Substitutions in an antibody Fv against thioredoxin

The Fv covered a surface of an Actinomycetes thioredoxin made of helix, loop and strand residues, where acidic side chains lay around a small nonpolar patch of proline, leucine and alanine. All structures and binding outcomes here came from computation, not measurement.

Target sequence: MAPKPVDALTETAFPDRVLAAETPVLIQFWAPWCAPCRMMTPIVEQIAEEQKGHLDVVKVNVDDEPALAIQHGVSSIPAFIVYADGERKEQWVGASPKPVLERTLAAYLR

Starting Fv: VH: QVQLVQSGAEVKKPGASVKVSCKAFGYGLTSPIVHWVRQAPGQGLEWVGWIHLGYGITRYAQKFQGRVTMTRDTSISTAYMELSRLRSDDTAVYYCARPHRVRGRREISWGQGTMVTVSS VL: DIQMTQSPSSVSASVGDRVTIACQASQYISNHVNWYQQRPGKAPQLLIYKATFLRSGVPSRFSGSGSGTDFTLTINSLQPEDFATYYCQQTNLKPRTFGGGTKLEIK

Backbone model:
């Protein structure tokens, strides 16, 4: 069985799903034509399942939601943003192995 | 460590407005989200809305849309909720609540509540 | 709006009893449910967030379960301080709707 896909985020849903979220939120900016983005898909899905209750994970298709990408200064993908407590805490670009991603998230998963 | 202190009880006539304040004290404040929840005497809890203190973004329950305005003054760490065109069924205790985290776990700090009585 | 149907509306129980309180959402809400305890004259206090996770300092006799539309709060071995009113709340979509409450009274 494949893990459940990470939910897509829209501009309309952003305030309620990200700013008012009960837990920290990891956002992946991606597109279907982006091979490194697709390689990250199973990694972020695995983290979402493992960190259920401590982290929400969502994704933004930059072709569908260009306003969210522009609002966050996203010019290269995959890009990642962590929101916690209604504030942007981290932002970076590029695919990474699962342990590297987990180290970046560690402060937010306790 | 975080305390929320709300303004005092109010008695209002139908048609008036009320503005309730919620001031934060202490250290460890982490979230700019403030929720407002009310409770009529002997009744359950009812969500009114929330405000993001940094961005000023608000979300209101539909039944209050057009009558409620949430604002803030970040220089004094205070959120406000104003309810206009008051009716007798607006009589309730109004609470502010601020979610935050302690060692990665969800916490919610609540104000003491503000009784608003609407009577002729 | 998502309706949260909470049952029962009241329960009489004795110290040491096990109590289960149910909450049903009118549509799928995944695990976006909080549970609160409220004593008379006091503000509510968070017990459980994301359906199953205890707030720090909440005794382990409290537990939450469920996903999707059906959720429960269970209190094992009631203590005198547990006699209060309990509310579920969905946190998936605005308005963040509360259940009607369950008043837990001493028998």
């Amino acid at each position: 069985m494949a893990p459940k896909p990470v939910d897509a985020l829209t501009e309309t849903a952003f305030p309620d799903r990200v700013l008012a979220a009960e837990t920290p939120v990891l956002i992946q900016f991606w597109a279907p034509w982006c091979a490194p983005c697709r390689m990250m898909t199973p990694i972020v899905e695995q983290i979402a399942e493992e960190q259920k209750g401590h982290l929400d994970v969502v994704k933004v298709n930059v072709d569908d939601e260009p306003a969210l990408a522009i609002q966050h200064g996203v010019s290269s993908i995959p890009a990642f943003i962590v929101y916690a407590d209604g504030e942007r805490k981290e932002q970076w670009v590029g695919a990474s192995p699962k342990p590297v991603l987990e180290r970046t998230l560690a402060a937010y998963l306790r | 460590q975080v305390q929320l202190v709300q303004s005092g009880a109010e008695v209002k006539k139908p048609g008036a407005s009320v503005k309730v304040s919620c001031k934060a004290f202490g250290y460890g404040l982490t979230s700019p989200i403030v929720h407002w929840v009310r409770q009529a005497p002997g009744q359950g809890l009812e969500w009114v809305g929330w405000i993001h203190l940094g961005y000023g973004i608000t979300r209101y329950a539909q039944k209050f849309q057009g009558r409620v305005t949430m604002t803030r003054d970040t220089s004094i760490s205070t959120a406000y909720m104003e309810l206009s065109r008051l009716r007798s069924d607006d009589t309730a205790v109004y609470y502010c609540a601020r979610p935050h985290r302690v060692r990665g776990r969800r916490e919610i700090s609540w104000g003491q509540g503000t009784m608003v009585t609407v009577s002729s | 709006d998502i309706q949260m149907t909470q049952s029962p509306s009241s329960v009489s129980a004795s110290v040491g009893d096990r109590v289960t309180i149910a909450c049903q959402a009118s549509q799928y809400i995944s695990n976006h449910v909080n549970w609160y305890q409220q004593r008379p004259g006091k503000a509510p206090q968070l017990l459980i967030y994301k359906a199953t996770f205890l707030r720090s300092g909440v005794p382990s006799r409290f537990s939450g379960s469920g996903s999707g539309t059906d959720f429960t709060l269970t209190i094992n071995s009631l203590q005198p301080e547990d006699f209060a009113t309990y509310y579920c709340q969905q946190t998936n979509l605005k308005p963040r709707t509360f259940g009607g409450g369950t008043k837990l009274e001493i028998k």

Numbering is sequential along each chain, not by an antibody scheme. Binder residues carry VH or VL, and other numbered residues belong to the target. Each design was built on and compared with the incumbent, the best design so far, initially the starting Fv.

1. The first design changed VH isoleucine 57 to asparagine and VH arginine 101 to tryptophan. The isoleucine, in CDR-H2, had grazed Pro15 and Leu19, while the arginine, in CDR-H3, had rested on Pro24 and formed a salt bridge with Asp85. The pair was predicted to diminish binding sharply. No reliable pose emerged, and the two effects could not be separated.

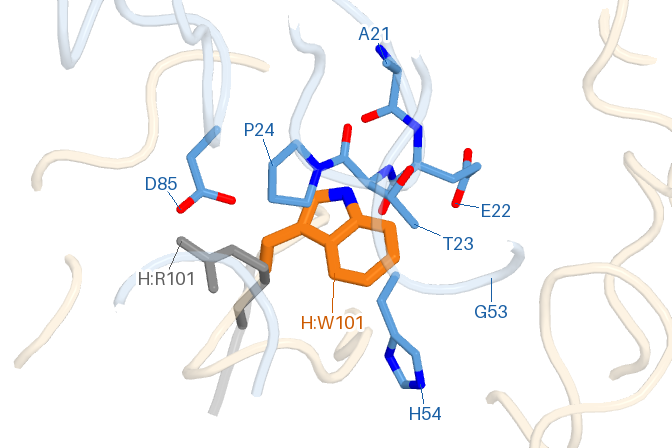
VH arginine 101 to tryptophan, overlaid on the earlier pose, with the old side chain gray, the new one orange and target residues including Pro24 and Asp85 blue. These views use one predicted model apiece and draw its polar contacts as dashes; the discussion ignores those that don't recur across predictions.

2. Two CDR-H2 substitutions came together: VH histidine 52 to isoleucine and VH arginine 59 to asparagine. The histidine had touched Leu19 and hydrogen-bonded to the Gly86 backbone; the arginine had lain against Pro15 and paired with Asp16. Predicted binding fell steeply, and the complex could not be modelled with confidence. Losing either polar interaction may have contributed.

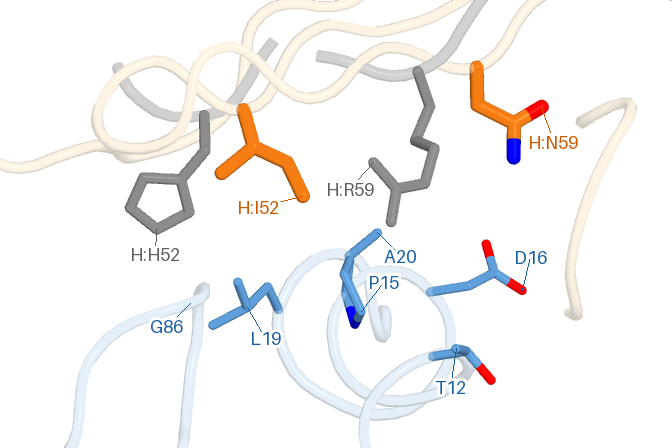
VH histidine 52 to isoleucine and VH arginine 59 to asparagine, with target Pro15, Asp16, Leu19 and Gly86.

3. In CDR-H1, VH threonine 30 to valine replaced a residue that had only brushed Asp85. Binding was predicted to stay about level, and the incumbent was kept. Valine made no lasting target contact, suggesting that the threonine hydroxyl mattered little in this background.

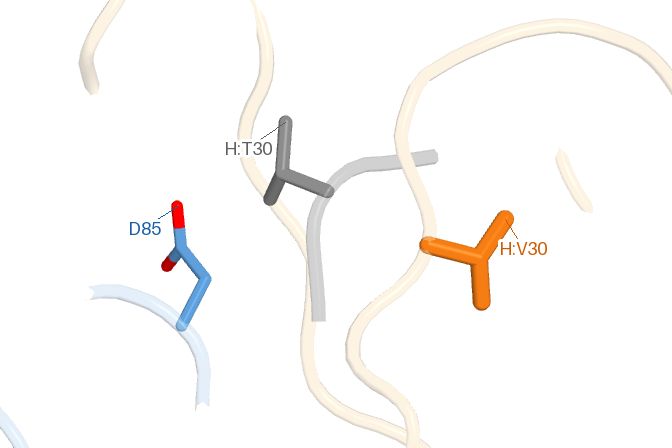
VH threonine 30 to valine, with target Asp85.

4. VL phenylalanine 53 to tyrosine added a hydroxyl to a CDR-L2 ring that had lain against Lys52 and Gly53. Predicted binding hardly moved, and the substitution was not retained. The tyrosine met His54 and Arg110 instead, VH Ile57 settled against Pro15, and VH Arg106 lost its hydrogen bond to the Ala21 backbone. These exchanges apparently balanced.

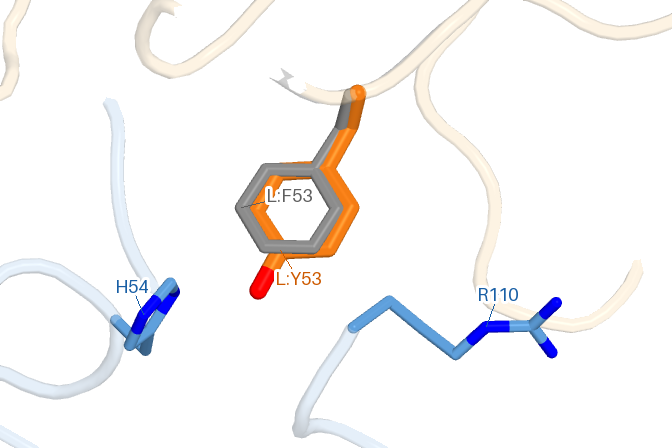
VL phenylalanine 53 to tyrosine, with target His54 and Arg110 and the old binder overlaid on the new pose.

5. This design combined VH tryptophan 50 to arginine with VH arginine 103 to tyrosine. The CDR-H2 tryptophan had covered Pro15, Asp16 and Ala20 and hydrogen-bonded to Asp16, whereas the CDR-H3 arginine had scarcely reached Arg110. Together they were predicted to diminish binding greatly. No dependable pose remained. Losing the broad indole ring seemed the likelier cause, though it was not isolated here.

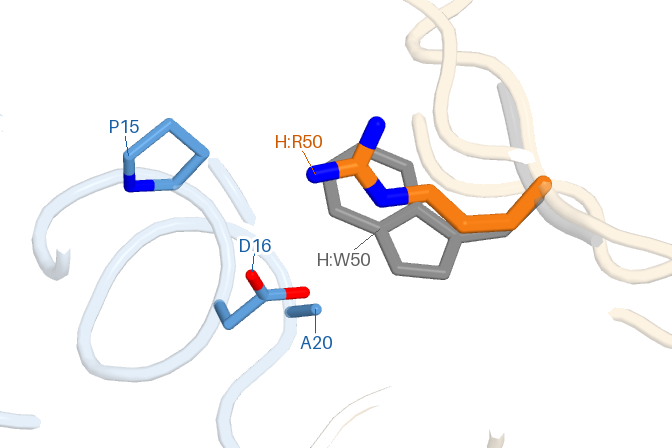
VH tryptophan 50 to arginine, overlaid on the earlier pose, with target Pro15, Asp16 and Ala20.

6. VH isoleucine 57 to serine and VH arginine 101 to tyrosine revisited, respectively, the light contact with Pro15 and Leu19 and the closer one with Pro24 and Asp85. A large loss of binding was predicted, with no trustworthy pose. As in design 1, either an aromatic ring at VH 101 or a polar residue at VH 57 could have been responsible.

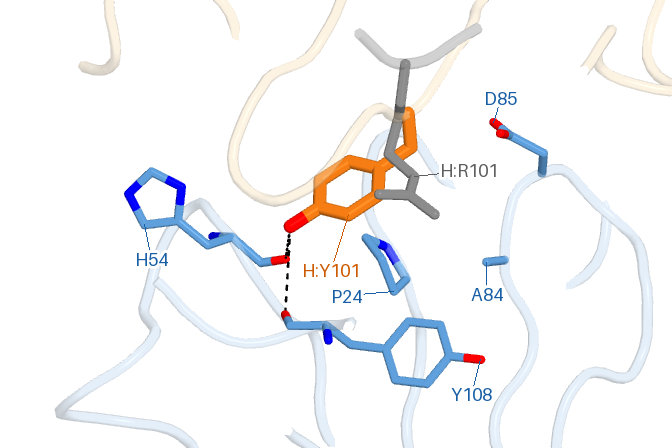
VH arginine 101 to tyrosine, with target Pro24, His54, Ala84, Asp85 and Tyr108.

7. VH arginine 101 to asparagine, made alone, removed the side chain that had touched Pro24 and bridged to Asp85. It was predicted neither to boost nor to diminish binding appreciably, so the incumbent stood. The asparagine hydrogen-bonded to Asp85 through its own backbone. The salt bridge thus looked dispensable, and its loss alone probably did not explain designs 1 and 6.

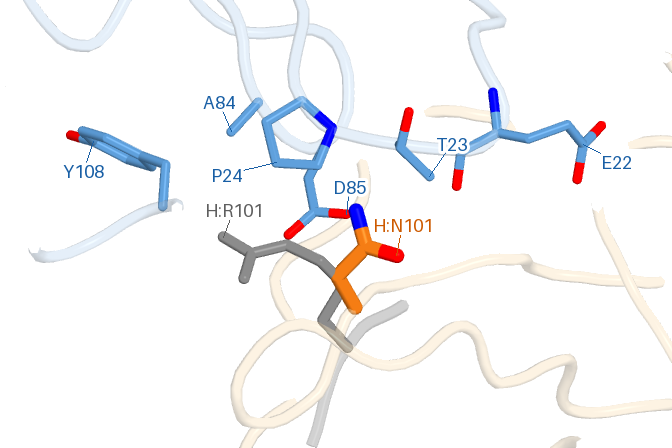
VH arginine 101 to asparagine, with target residues including Pro24 and Asp85.

8. VH histidine 52 to tyrosine enlarged the ring that had contacted Leu19 and the Gly86 backbone. This was predicted to diminish binding, and the pose became uncertain. Tyrosine may have been too long to preserve the histidine's fit and hydrogen bond.

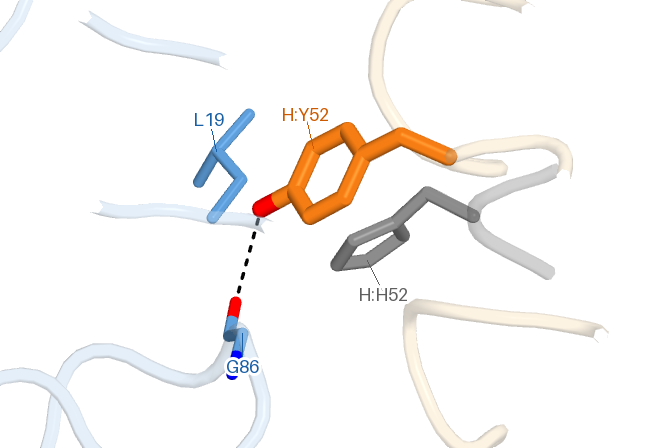
VH histidine 52 to tyrosine, with target Leu19 and Gly86.

9. VH serine 31 to asparagine accompanied VH histidine 52 to phenylalanine. The CDR-H1 serine had sat against Asp85, and the histidine against Leu19 and Gly86. Predicted binding declined, with no convincing pose. Phenylalanine could not supply the histidine's hydrogen bond, a plausible cause, although the asparagine may have shared responsibility.

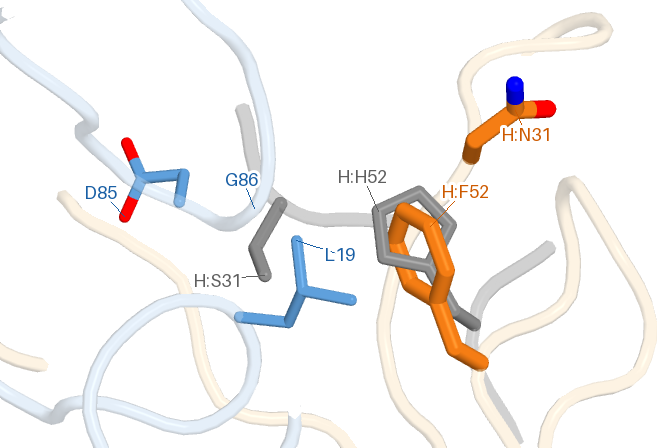
VH histidine 52 to phenylalanine and VH serine 31 to asparagine, with target Leu19, Asp85 and Gly86.

10. VH glycine 54 to lysine was paired with VL lysine 94 to serine. The CDR-H2 glycine had made no consistent contact, and the CDR-L3 lysine had skimmed Asp16. The design was predicted to boost binding greatly and became the incumbent, carrying both substitutions forward. VH Lys54 lay against Glu87, and VL Ser94 hydrogen-bonded to Asp16 through both backbone and side chain. VL Arg96 took over the Asp16 salt bridge from VH Arg59, and VL Leu93 reached Ala13, while VH Arg106 let go of Ala21 and VL Thr91 of Glu22. A positive charge near Glu87 and a compact donor beside Asp16 both made chemical sense, but neither could be credited alone.

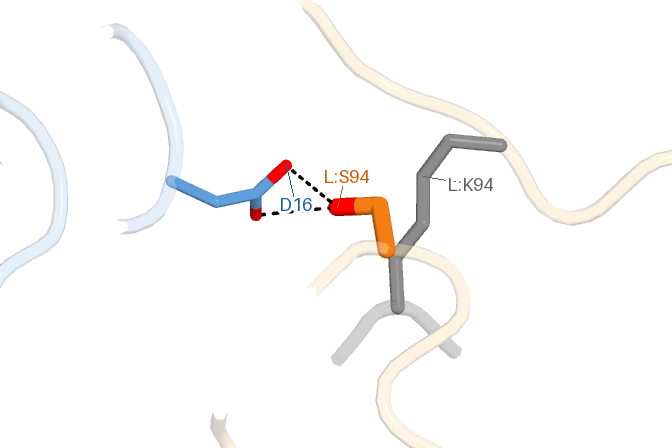
VL lysine 94 to serine, with target Asp16.

11. In CDR-L1, VL serine 30 to lysine altered a residue in faint contact with Asp7. The binding prediction was essentially unchanged, and serine was kept. The lysine sat near the likewise positive Arg17, while VL Thr91 regained Glu22. Any repulsion was presumably mild or offset.

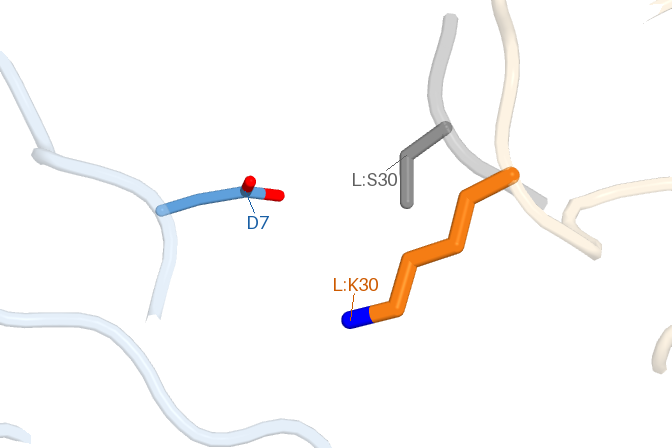
VL serine 30 to lysine, with target Asp7.

12. VH proline 32 to glutamate replaced a CDR-H1 residue that had rested on Asp85 and Gly86. No clear shift in binding was predicted, and the incumbent remained. The glutamate lay against Glu87 despite their shared charge, and VL Asn34 lost a hydrogen bond to Glu22. The contacts did not explain this tolerance.

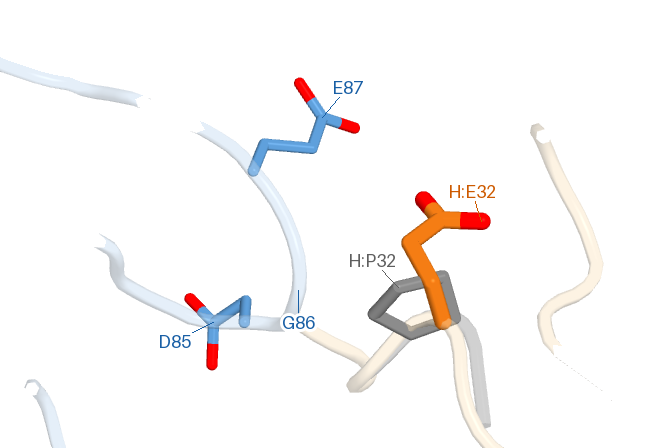
VH proline 32 to glutamate, with target Asp85, Gly86 and Glu87.

13. VL asparagine 92 to leucine changed a CDR-L3 residue that had hydrogen-bonded to Arg17. The substitution was predicted to boost binding and was carried into a new incumbent. Leucine packed against Arg17, VL Leu93 moved from Ala13 to join it, and VL Thr91 touched Glu22 again. Arginine has a long hydrocarbon stem, and covering it may have been worth more than a hydrogen bond that water could replace.

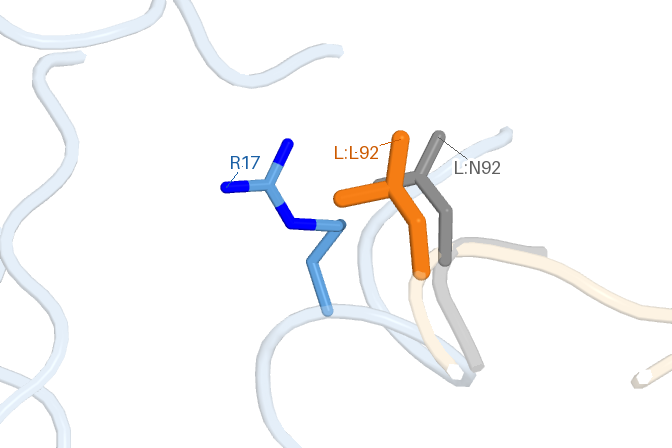
VL asparagine 92 to leucine, with target Arg17.

14. This design joined VH isoleucine 33 to tyrosine with VL phenylalanine 53 to tyrosine. The CDR-H1 isoleucine had contacted Ala20, and the phenylalanine Lys52 and Gly53. Predicted binding diminished. Both tyrosines kept some packing, and new hydrogen bonds reached the target backbone: VH Tyr33 to Ala21, VL Tyr53 to Gly53 and VL Asn31 to Lys52. These gains did not account for the decline. Because the VL substitution had been neutral in design 4, bulk at VH 33 was the likelier cause, although the background differed.

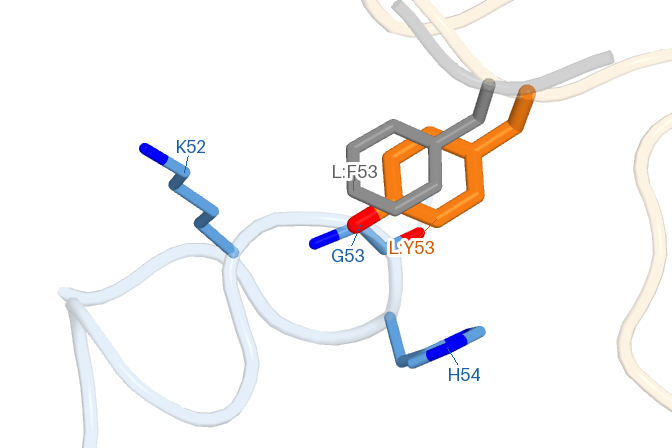
VL phenylalanine 53 to tyrosine, with target Lys52, Gly53 and His54.

15. VH tryptophan 50 to histidine shrank the ring that had spanned Pro15, Asp16 and Ala20. Weaker binding was predicted. Histidine only grazed Asp16 and Ala20. VH Arg59 recovered its Asp16 salt bridge but left Pro15, VL Arg96 lost its bond to the Asp16 backbone, and VH Pro99 replaced VL Thr91 against Glu22. The smaller ring probably could not fill the space over this patch.

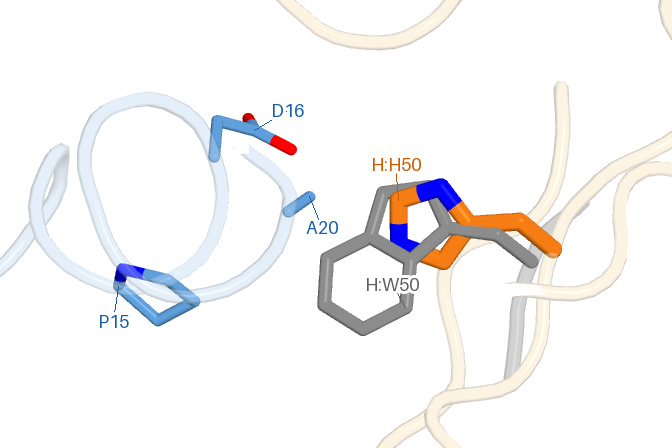
VH tryptophan 50 to histidine, with target Pro15, Asp16 and Ala20.

16. VH tryptophan 50 to lysine put a flexible, charged chain in place of the same ring and its hydrogen bond to Asp16. It was predicted to diminish binding severely. The Fv adopted a different pose, in which the lysine formed salt bridges with Asp85 and Glu87. Together with designs 5 and 15, this suggested that tryptophan anchored the original pose.

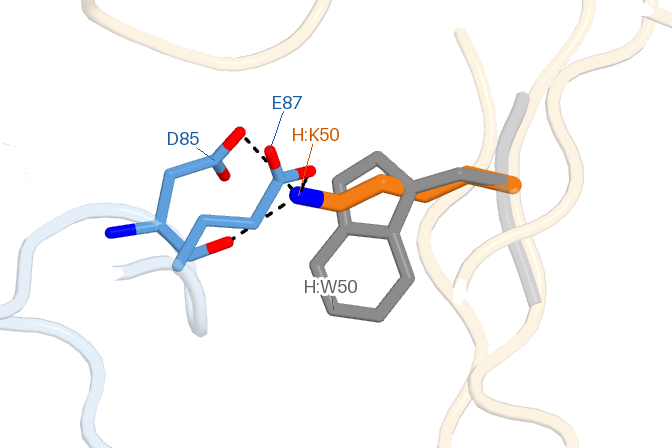
VH tryptophan 50 to lysine, with target Asp85 and Glu87 and the old binder overlaid on the new pose.

17. VH histidine 52 to glutamine came with VL serine 94 to asparagine. In the incumbent, the histidine had only brushed Leu19 and Gly86, while the serine had hydrogen-bonded to Asp16. Predicted binding dropped far below the incumbent's. Glutamine made similarly faint contacts, and asparagine bonded to Asp16 by its side chain but not its backbone. VH Trp50 lost its hold on Asp16 and VL Leu93 left Arg17, although VH Arg59 regained its Asp16 salt bridge. The larger asparagine may have disturbed the arrangement around Asp16, but a cost from the glutamine could not be excluded.

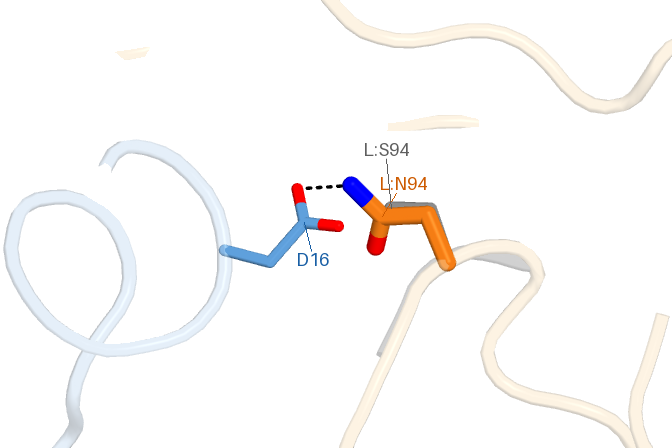
VL serine 94 to asparagine, with target Asp16.

Design 13 was the best overall, with a confidently modelled interface and far stronger predicted binding than the start. It carried VH glycine 54 to lysine, VL asparagine 92 to leucine and VL lysine 94 to serine.

Final Fv: VH: QVQLVQSGAEVKKPGASVKVSCKAFGYGLTSPIVHWVRQAPGQGLEWVGWIHLKYGITRYAQKFQGRVTMTRDTSISTAYMELSRLRSDDTAVYYCARPHRVRGRREISWGQGTMVTVSS VL: DIQMTQSPSSVSASVGDRVTIACQASQYISNHVNWYQQRPGKAPQLLIYKATFLRSGVPSRFSGSGSGTDFTLTINSLQPEDFATYYCQQTLLSPRTFGGGTKLEIK

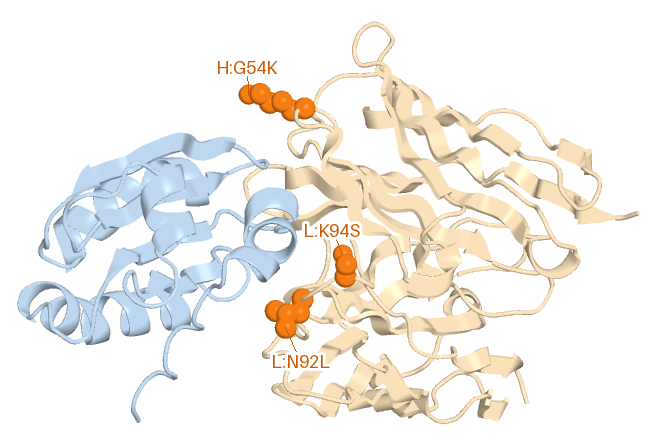
The whole final complex, with the target pale blue, the binder pale orange and side chains that differ from the start as orange spheres.

The predictions favored an interface centered on the helical stretch from Pro15 to Ala20. It called for tryptophan at VH 50 over Pro15, Asp16 and Ala20, and a nonpolar side chain at VL 92 against Arg17. A small hydrogen-bond donor at VL 94 beside Asp16 and a lysine at VH 54 facing Glu87 were favored as a pair. Around these, basic residues met the target's acids: VL Arg96 at Asp16, VH Arg106 at Glu22 and VL Lys50 at Asp56, none of which was varied, and VH Arg101 at Asp85, where asparagine served about as well.

The predictions disfavored smaller or positively charged replacements at VH 50, and every design that replaced VH His52, though only tyrosine was tested there alone. Aromatics at VH 101 combined with polar residues at VH 57 also looked best avoided, as, more tentatively, did tyrosine at VH 33. The single substitutions at VH 30, VH 32, VL 30 and VL 53 made little difference to predicted binding.